# Reading a minibinder's interface with KhpA, one replacement at a time

The surface covered here is a mostly helical face of the bacterial RNA-binding protein KhpA: a patch of hydrophobic side chains bordered by arginines and an asparagine. A 73-residue minibinder lies across it.

Target sequence: MEDLIRFIAENLTGDPDSIEVESYERSGTTVYELRVPASDMGRVIGRHGRMAAAIRRVINAAPLAAGQRCILDIEEAA

Starting binder: MEEEFEKALEDFLDALLDDPDPGDEKTFIKIVKAFYKADPEIIEKIIKRLYKRKKGEKKKLAKALLKILKKLS

Folding the sequences together gives this model.
Amino acid sequence: MEDLIRFIAENLTGDPDSIEVESYERSGTTVYELRVPASDMGRVIGRHGRMAAAIRRVINAAPLAAGQRCILDIEEAA
Amino acid sequence: MEEEFEKALEDFLDALLDDPDPGDEKTFIKIVKAFYKADPEIIEKIIKRLYKRKKGEKKKLAKALLKILKKLS
């Protein structure tokens, strides 16, 4: 799952070295933290949040999710 | 589960095509090829739907990609 999230983000931003993906579990939910540069946030979020919403649907419907609930947090890299 | 993934993936690729510009053709093609490797039938179906629904340069890109994918099969 982390590899899928990283793949999508690096292709949207064009900067694979700036992408950070981490995960942890909380109460039966896997939380994925995606960190991208502030300059690339617009590409990952998309107009009206359409891209972010689409990404979230893909990761929750993917066979890799195995029926688990997945949360994607998109944050700025420090 | 597969139907939900297909719909989610179609929405993602549709959004990628509609995004006015991070994307040049290279980004869209690269992502589609990666997903095609994992599930060729689902991706071909999605791209055909986008081809029918899109206009202009987006339609041309979808058509060209269908040709590229057929060569990969």

The binder's first helix runs along target Arg50 to Pro63, while its second covers target Leu4, Phe7 and Asn11. Every structure here is modelled, and every gain, loss or tie is a computed estimate rather than a measurement. Each candidate makes replacements in the baseline, the best binder so far, and is compared with it.

## Candidate 1

Lysine in place of Glu4 leaves predicted affinity about the same. The glutamate rests against target Ala61, which the lysine only grazes. Neither that contact nor the charge seems to matter much, and the baseline stands.

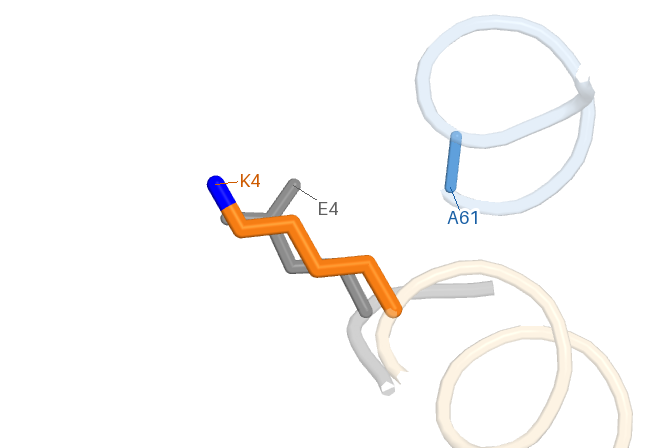
Lysine in place of Glu4 beside target Ala61, with the old side chain gray, the new one orange and target residues blue. The close-ups each come from a single predicted structure, whose polar contacts are dashed; the text counts only contacts that most of the models share.

## Candidate 2

With glutamine in place of Leu9 and arginine in place of Phe12, computed binding goes down sharply. No reliable pose emerges. Leu9 only brushes target Val58, but Phe12 nestles among target Ile8, Met51, Ala54, Ile55 and Val58. A charge in that greasy pocket is the likelier culprit, although the two replacements are not separated.

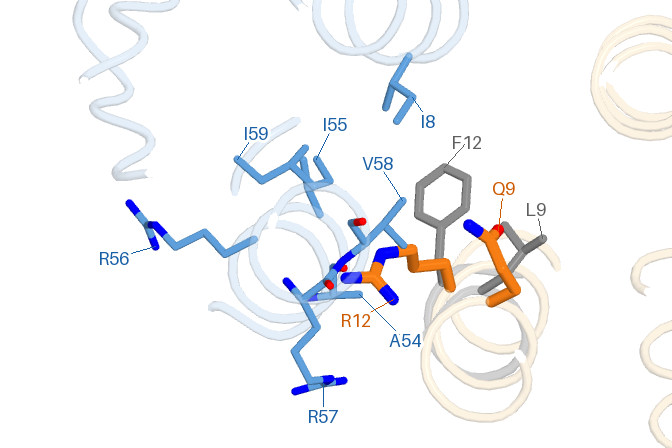
Arginine in place of Phe12 and glutamine in place of Leu9, overlaid on the earlier pose near target Ile8, Ala54, Ile55 and Val58.

## Candidate 3

Glutamine in place of Pro22, together with tyrosine in place of Ile31, is predicted to be harmless. Gln22 reaches further than the proline, contacting target Arg43 and Met51 and hydrogen-bonding to the Arg43 backbone. Tyr31 keeps target Phe7 and Asn11 and adds Ile8, including a backbone hydrogen bond. Binder Phe35, however, loses target Leu4. The extra contacts bring no net gain, and neither replacement is kept.

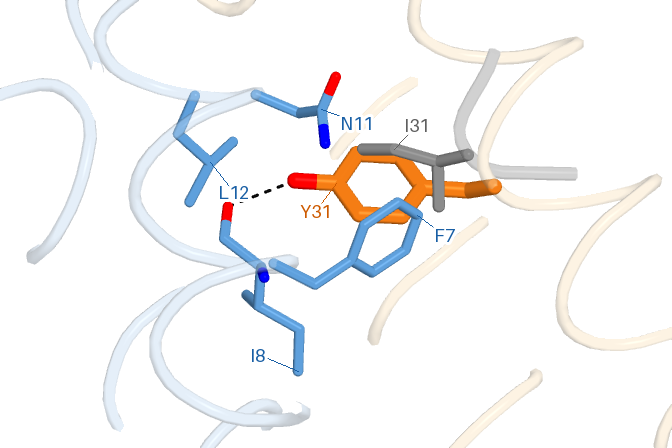
Tyrosine in place of Ile31, with target Phe7, Ile8, Asn11 and Leu12.

## Candidate 4

Asparagine in place of Lys30 makes little difference to computed binding. The lysine lies against target Asn11, which the shorter asparagine hardly reaches. That contact appears dispensable in this baseline, which is retained.

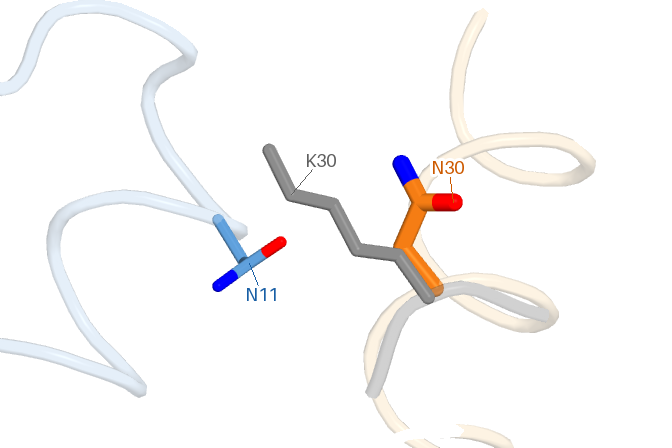
Asparagine in place of Lys30, next to target Asn11.

## Candidate 5

Isoleucine in place of Gly23 is predicted to improve binding. The loop glycine has no steady target contact, and the isoleucine only skims target Asn11 and Arg43. Elsewhere, binder Asp21 gains a salt bridge to target Arg43, and binder Ala15 meets target Met51. Exchanging flexible glycine for a branched residue may settle the loop in a useful position. This becomes the baseline.

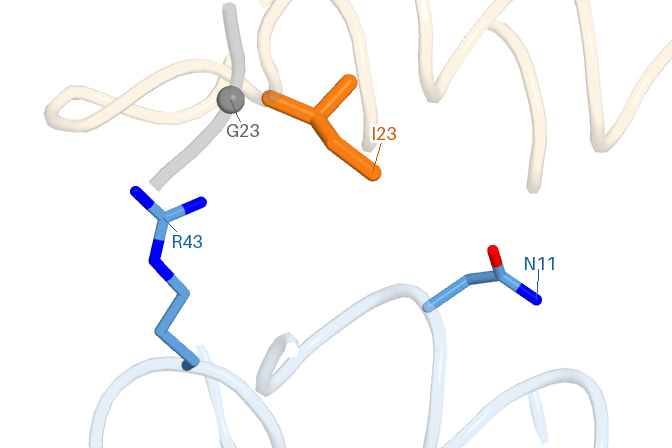
Isoleucine in place of Gly23, with target Asn11 and Arg43.

## Candidate 6

Asparagine in place of Lys30, now on the Ile23 baseline, is predicted to impair binding. Here the lysine both rests on target Asn11 and hydrogen-bonds to it, whereas asparagine makes only glancing contact with Asn11 and Phe7. Salt bridges from binder Asp14 and Asp21 to target Arg50 and Arg43 also disappear. The contrast with candidate 4 suggests that the lysine now has more to lose, so it stays.

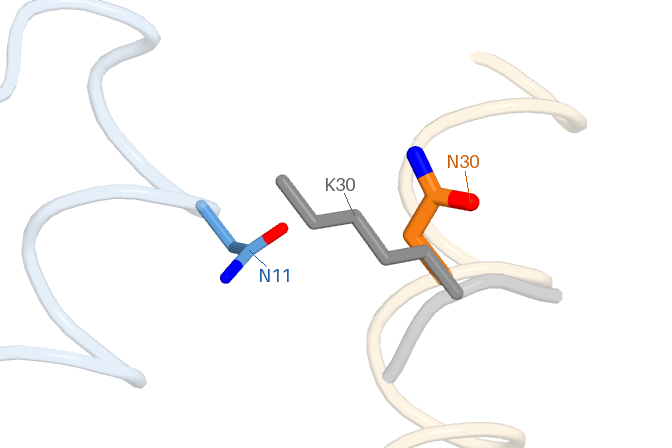
Asparagine in place of Lys30 in the Ile23 binder, beside target Asn11.

## Candidate 7

With tyrosine in place of Phe5 and valine in place of Ala15, predicted affinity rises. Tyrosine covers the same target Ala61, Ala62 and Pro63 as phenylalanine. Valine keeps target Arg50 and Met51 and extends to Ala54. Better hydrophobic filling may outweigh the lost salt bridges from binder Asp14 and Asp18 to target Arg50, but neither replacement can be credited alone. Both enter the baseline.

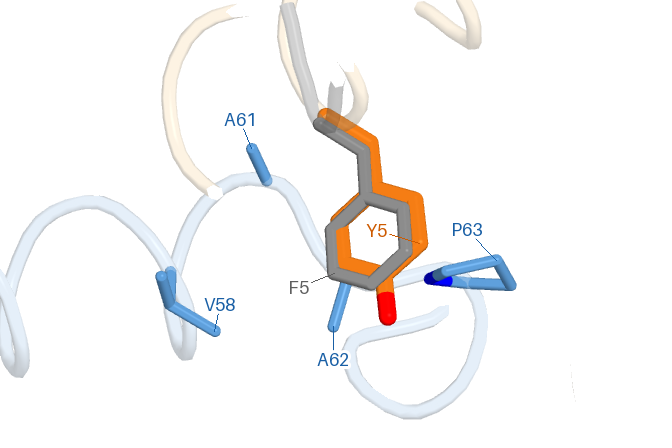
Tyrosine in place of Phe5, with target Val58, Ala61, Ala62 and Pro63.

## Candidate 8

Glutamate in place of Leu16 plus leucine in place of Asp21 is strongly disfavored by the calculation. The complex has no dependable pose. In the baseline, Leu16 sits against target Met51, while Asp21 holds target Arg43 through a salt bridge and a backbone hydrogen bond. The pair puts charge at a hydrophobic contact and removes it from an ionic one; either could be costly.

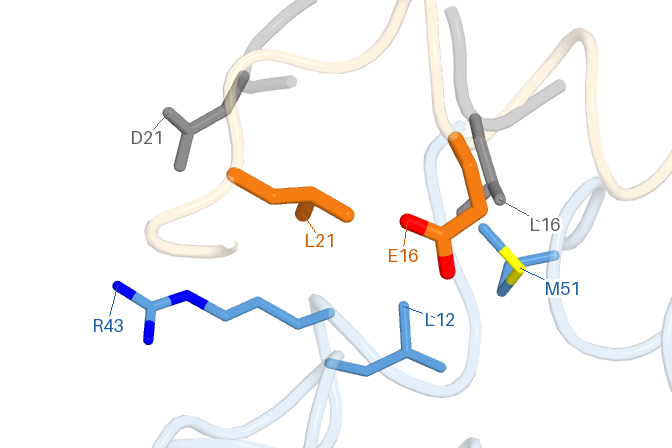
Glutamate in place of Leu16 and leucine in place of Asp21, with target Leu12, Arg43 and Met51.

## Candidate 9

Aspartate in place of Pro22 is predicted to be harmful. Proline just brushes target Arg43, and aspartate finds no steady partner despite that nearby positive charge. Binder Asp21 loses its hold on Arg43, and binder Val15 leaves target Ala54. A disturbed loop shape is a plausible cause.

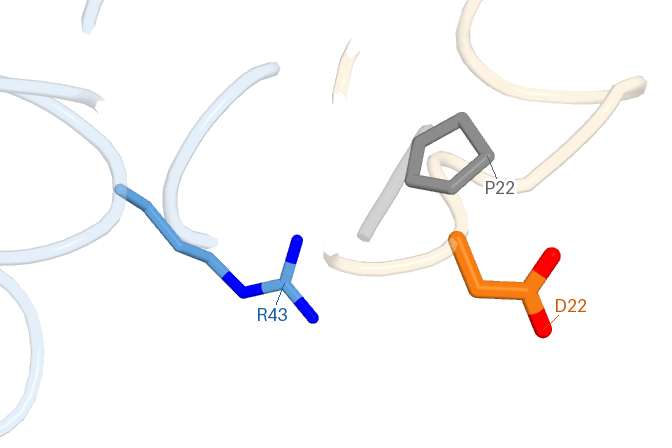
Aspartate in place of Pro22, near target Arg43.

## Candidate 10

Computed binding goes down with valine in place of Leu16. Both side chains contact target Met51, and binder Asp21 even gains packing against target Arg43, but binder Lys30 lets go of target Asn11. The shorter side chain may subtly shift how the binder sits.

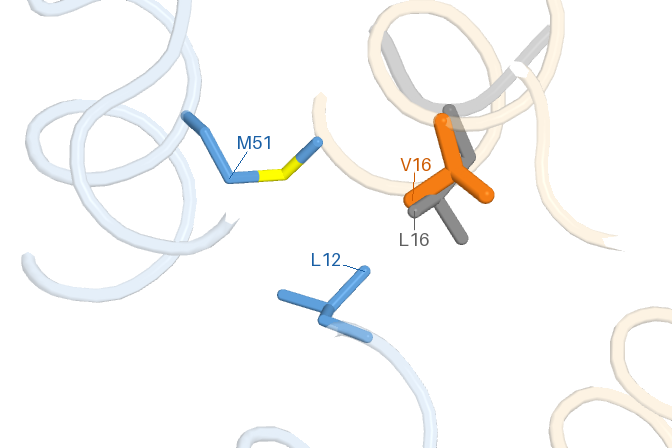
Valine in place of Leu16, with target Leu12 and Met51.

## Candidate 11

Given leucine in place of Phe12, predicted affinity falls. Leucine retains target Ala54 and Val58 but no longer reaches Ile8, Met51 or Ile55. Binder Lys30 also loses its hydrogen bond to target Asn11. Hydrophobicity alone seems insufficient here: the pocket apparently needs the ring's bulk.

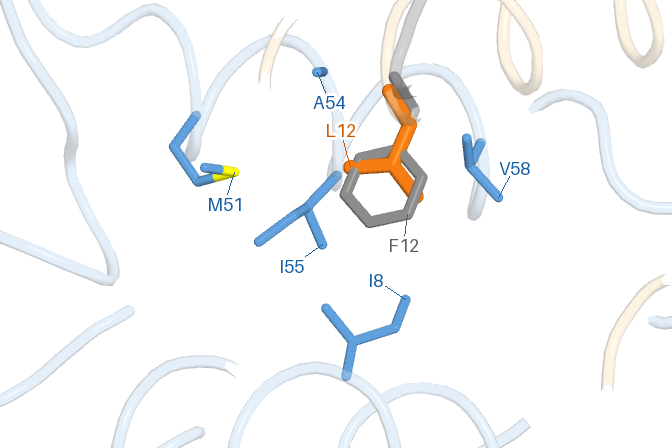
Leucine in place of Phe12, among target Ile8, Met51, Ala54, Ile55 and Val58.

## Candidate 12

Asparagine in place of Ile31 is predicted to impair binding severely. It still meets target Phe7 and Asn11, and adds Glu10, with a hydrogen bond to that backbone. Meanwhile binder Val15, Pro20 and Thr27 lose target Ala54, Arg47 and Asn11, respectively. The new bond seems a poor trade for a sizeable hydrophobic side chain beside Phe7.

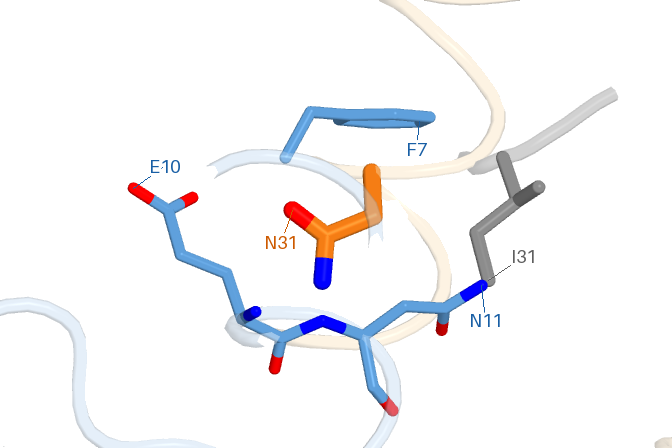
Asparagine in place of Ile31, with target Phe7, Glu10 and Asn11.

## Candidate 13

With tyrosine in place of Leu16 and glutamine in place of Phe35, predicted affinity falls steeply. The model cannot place the binder with confidence. The original residues contact target Met51 and Leu4, respectively. Tyrosine may crowd the first site, and glutamine may be too polar for the second, but their shares of the loss are unknown.

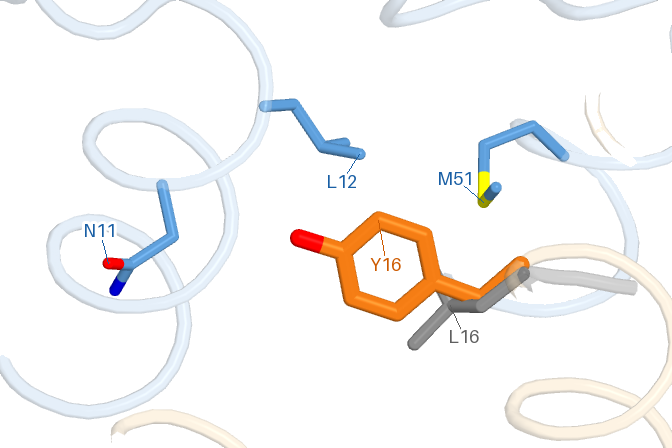
Tyrosine in place of Leu16, with target Asn11, Leu12 and Met51.

## Candidate 14

Valine in place of Ile31 sends computed binding far down. Target Phe7 and Asn11 remain its partners, so local contacts do not explain the size of the drop. Further away, binder Pro22 settles against target Arg43 while binder Asp21 loses its bonds to it, and binder Val15 leaves target Ala54. Since tyrosine was tolerated in candidate 3's pair, this position may need a minimum bulk.

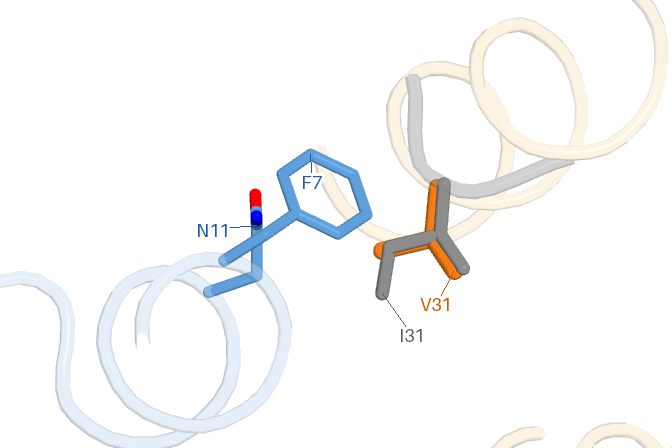
Valine in place of Ile31, beside target Phe7 and Asn11.

## Candidate 15

The calculation disfavors threonine in place of Val15 combined with leucine in place of Asp19. Threonine keeps target Arg50 and Met51 and hydrogen-bonds to Arg50, but gives up Ala54. Leu19 lies against target Met51, which the aspartate scarcely reached. Binder Asp11 gains a salt bridge to target Arg50, while binder Pro20 loses target Arg47. Added polarity at position 15 may be the cost, though it is not tested alone.

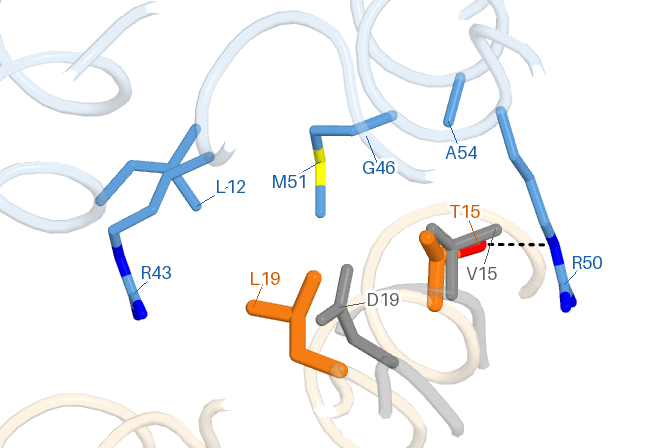
Threonine in place of Val15 and leucine in place of Asp19, near target Arg43, Arg50, Met51 and Ala54.

## Candidate 16

Isoleucine in place of Leu16 with arginine in place of Lys30 is predicted to be harmful. Ile16 adds target Leu12 to Met51, and Arg30 keeps the hydrogen bond to target Asn11 without the lysine's packing. Binder Phe35 gains target Ile8, but binder Ile31 loses target Phe7. Either conservative replacement could be upsetting a close fit.

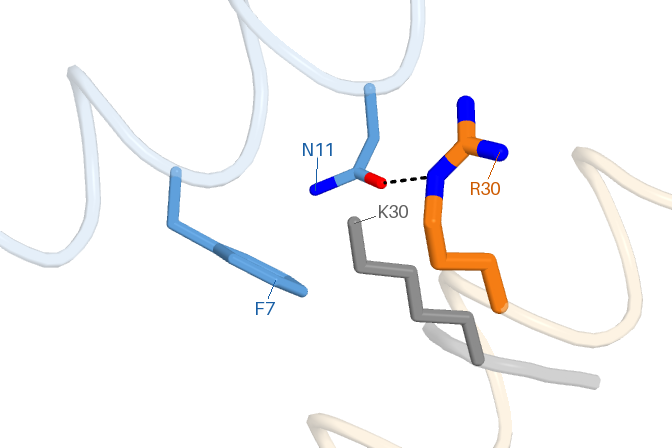
Arginine in place of Lys30, with target Phe7 and Asn11.

## Candidate 17

With serine in place of Met1, predicted affinity rises markedly. Both residues make only faint contact with target Ala61, so the contacts offer no explanation. Serine often caps the start of a helix and might steady the binder's first one, but that is conjecture. Ser1 joins the baseline.

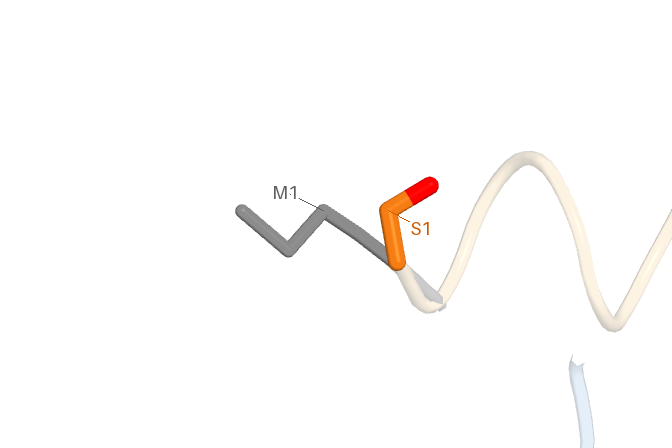
Serine in place of Met1, with no target residue near enough to draw.

## Candidate 18

Methionine in place of Leu61 and threonine in place of Ile68 are together predicted to be very harmful. Both positions lie in the binder's fourth helix, without steady target contact before or after. The interface does not account for this; disturbed packing within the binder might. The baseline is unchanged.

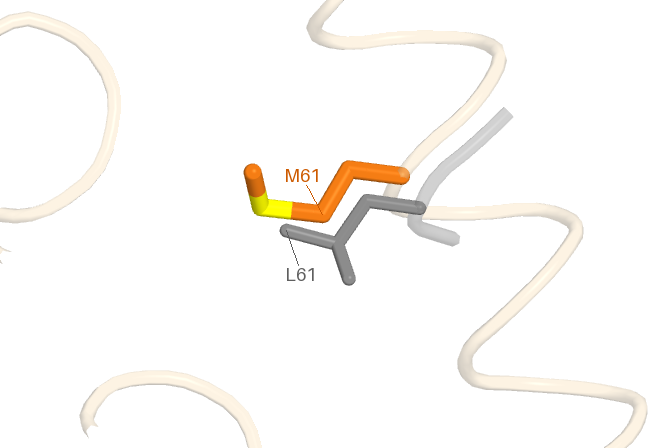
Methionine in place of Leu61, with no target residue near enough to draw.

## What KhpA asks of a binder

The best design is candidate 17, carrying Ser1, Tyr5, Val15 and Ile23. Its predicted binding is far better than the starting binder's, and its interface is modelled with confidence.

Final binder: SEEEYEKALEDFLDVLLDDPDPIDEKTFIKIVKAFYKADPEIIEKIIKRLYKRKKGEKKKLAKALLKILKKLS

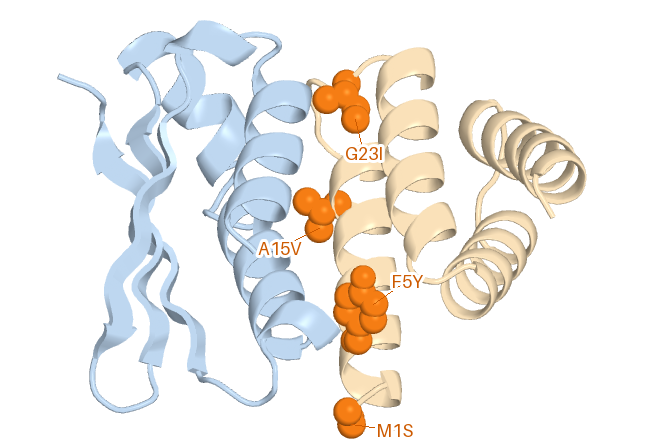
The final complex, with the target pale blue, the binder pale orange and side chains that differ from the start as orange spheres.

The predictions favor a well-filled hydrophobic center: a large ring at binder position 12, leucine at 16 against target Met51, and isoleucine at 31 against target Phe7. Valine at 15 and tyrosine at 5 are favored as a pair. Binder Ala8, Ala34 and Phe35 complete the packing on target Val58, Phe7 and Leu4, though none is tested alone.

At the rim, the favored design pairs binder Asp21 with target Arg43, binder Asp11 with target Arg57, and binder Lys30 with target Asn11. The calculation also prefers isoleucine over glycine at loop position 23, which ends up against target Leu12, and serine over methionine at position 1.

By these predictions, avoid shrinking binder positions 12, 16 or 31, putting charge in the hydrophobic center, or placing aspartate at 22. Do not assume that an extra hydrogen bond repays lost packing, or that residues far from KhpA are free to change.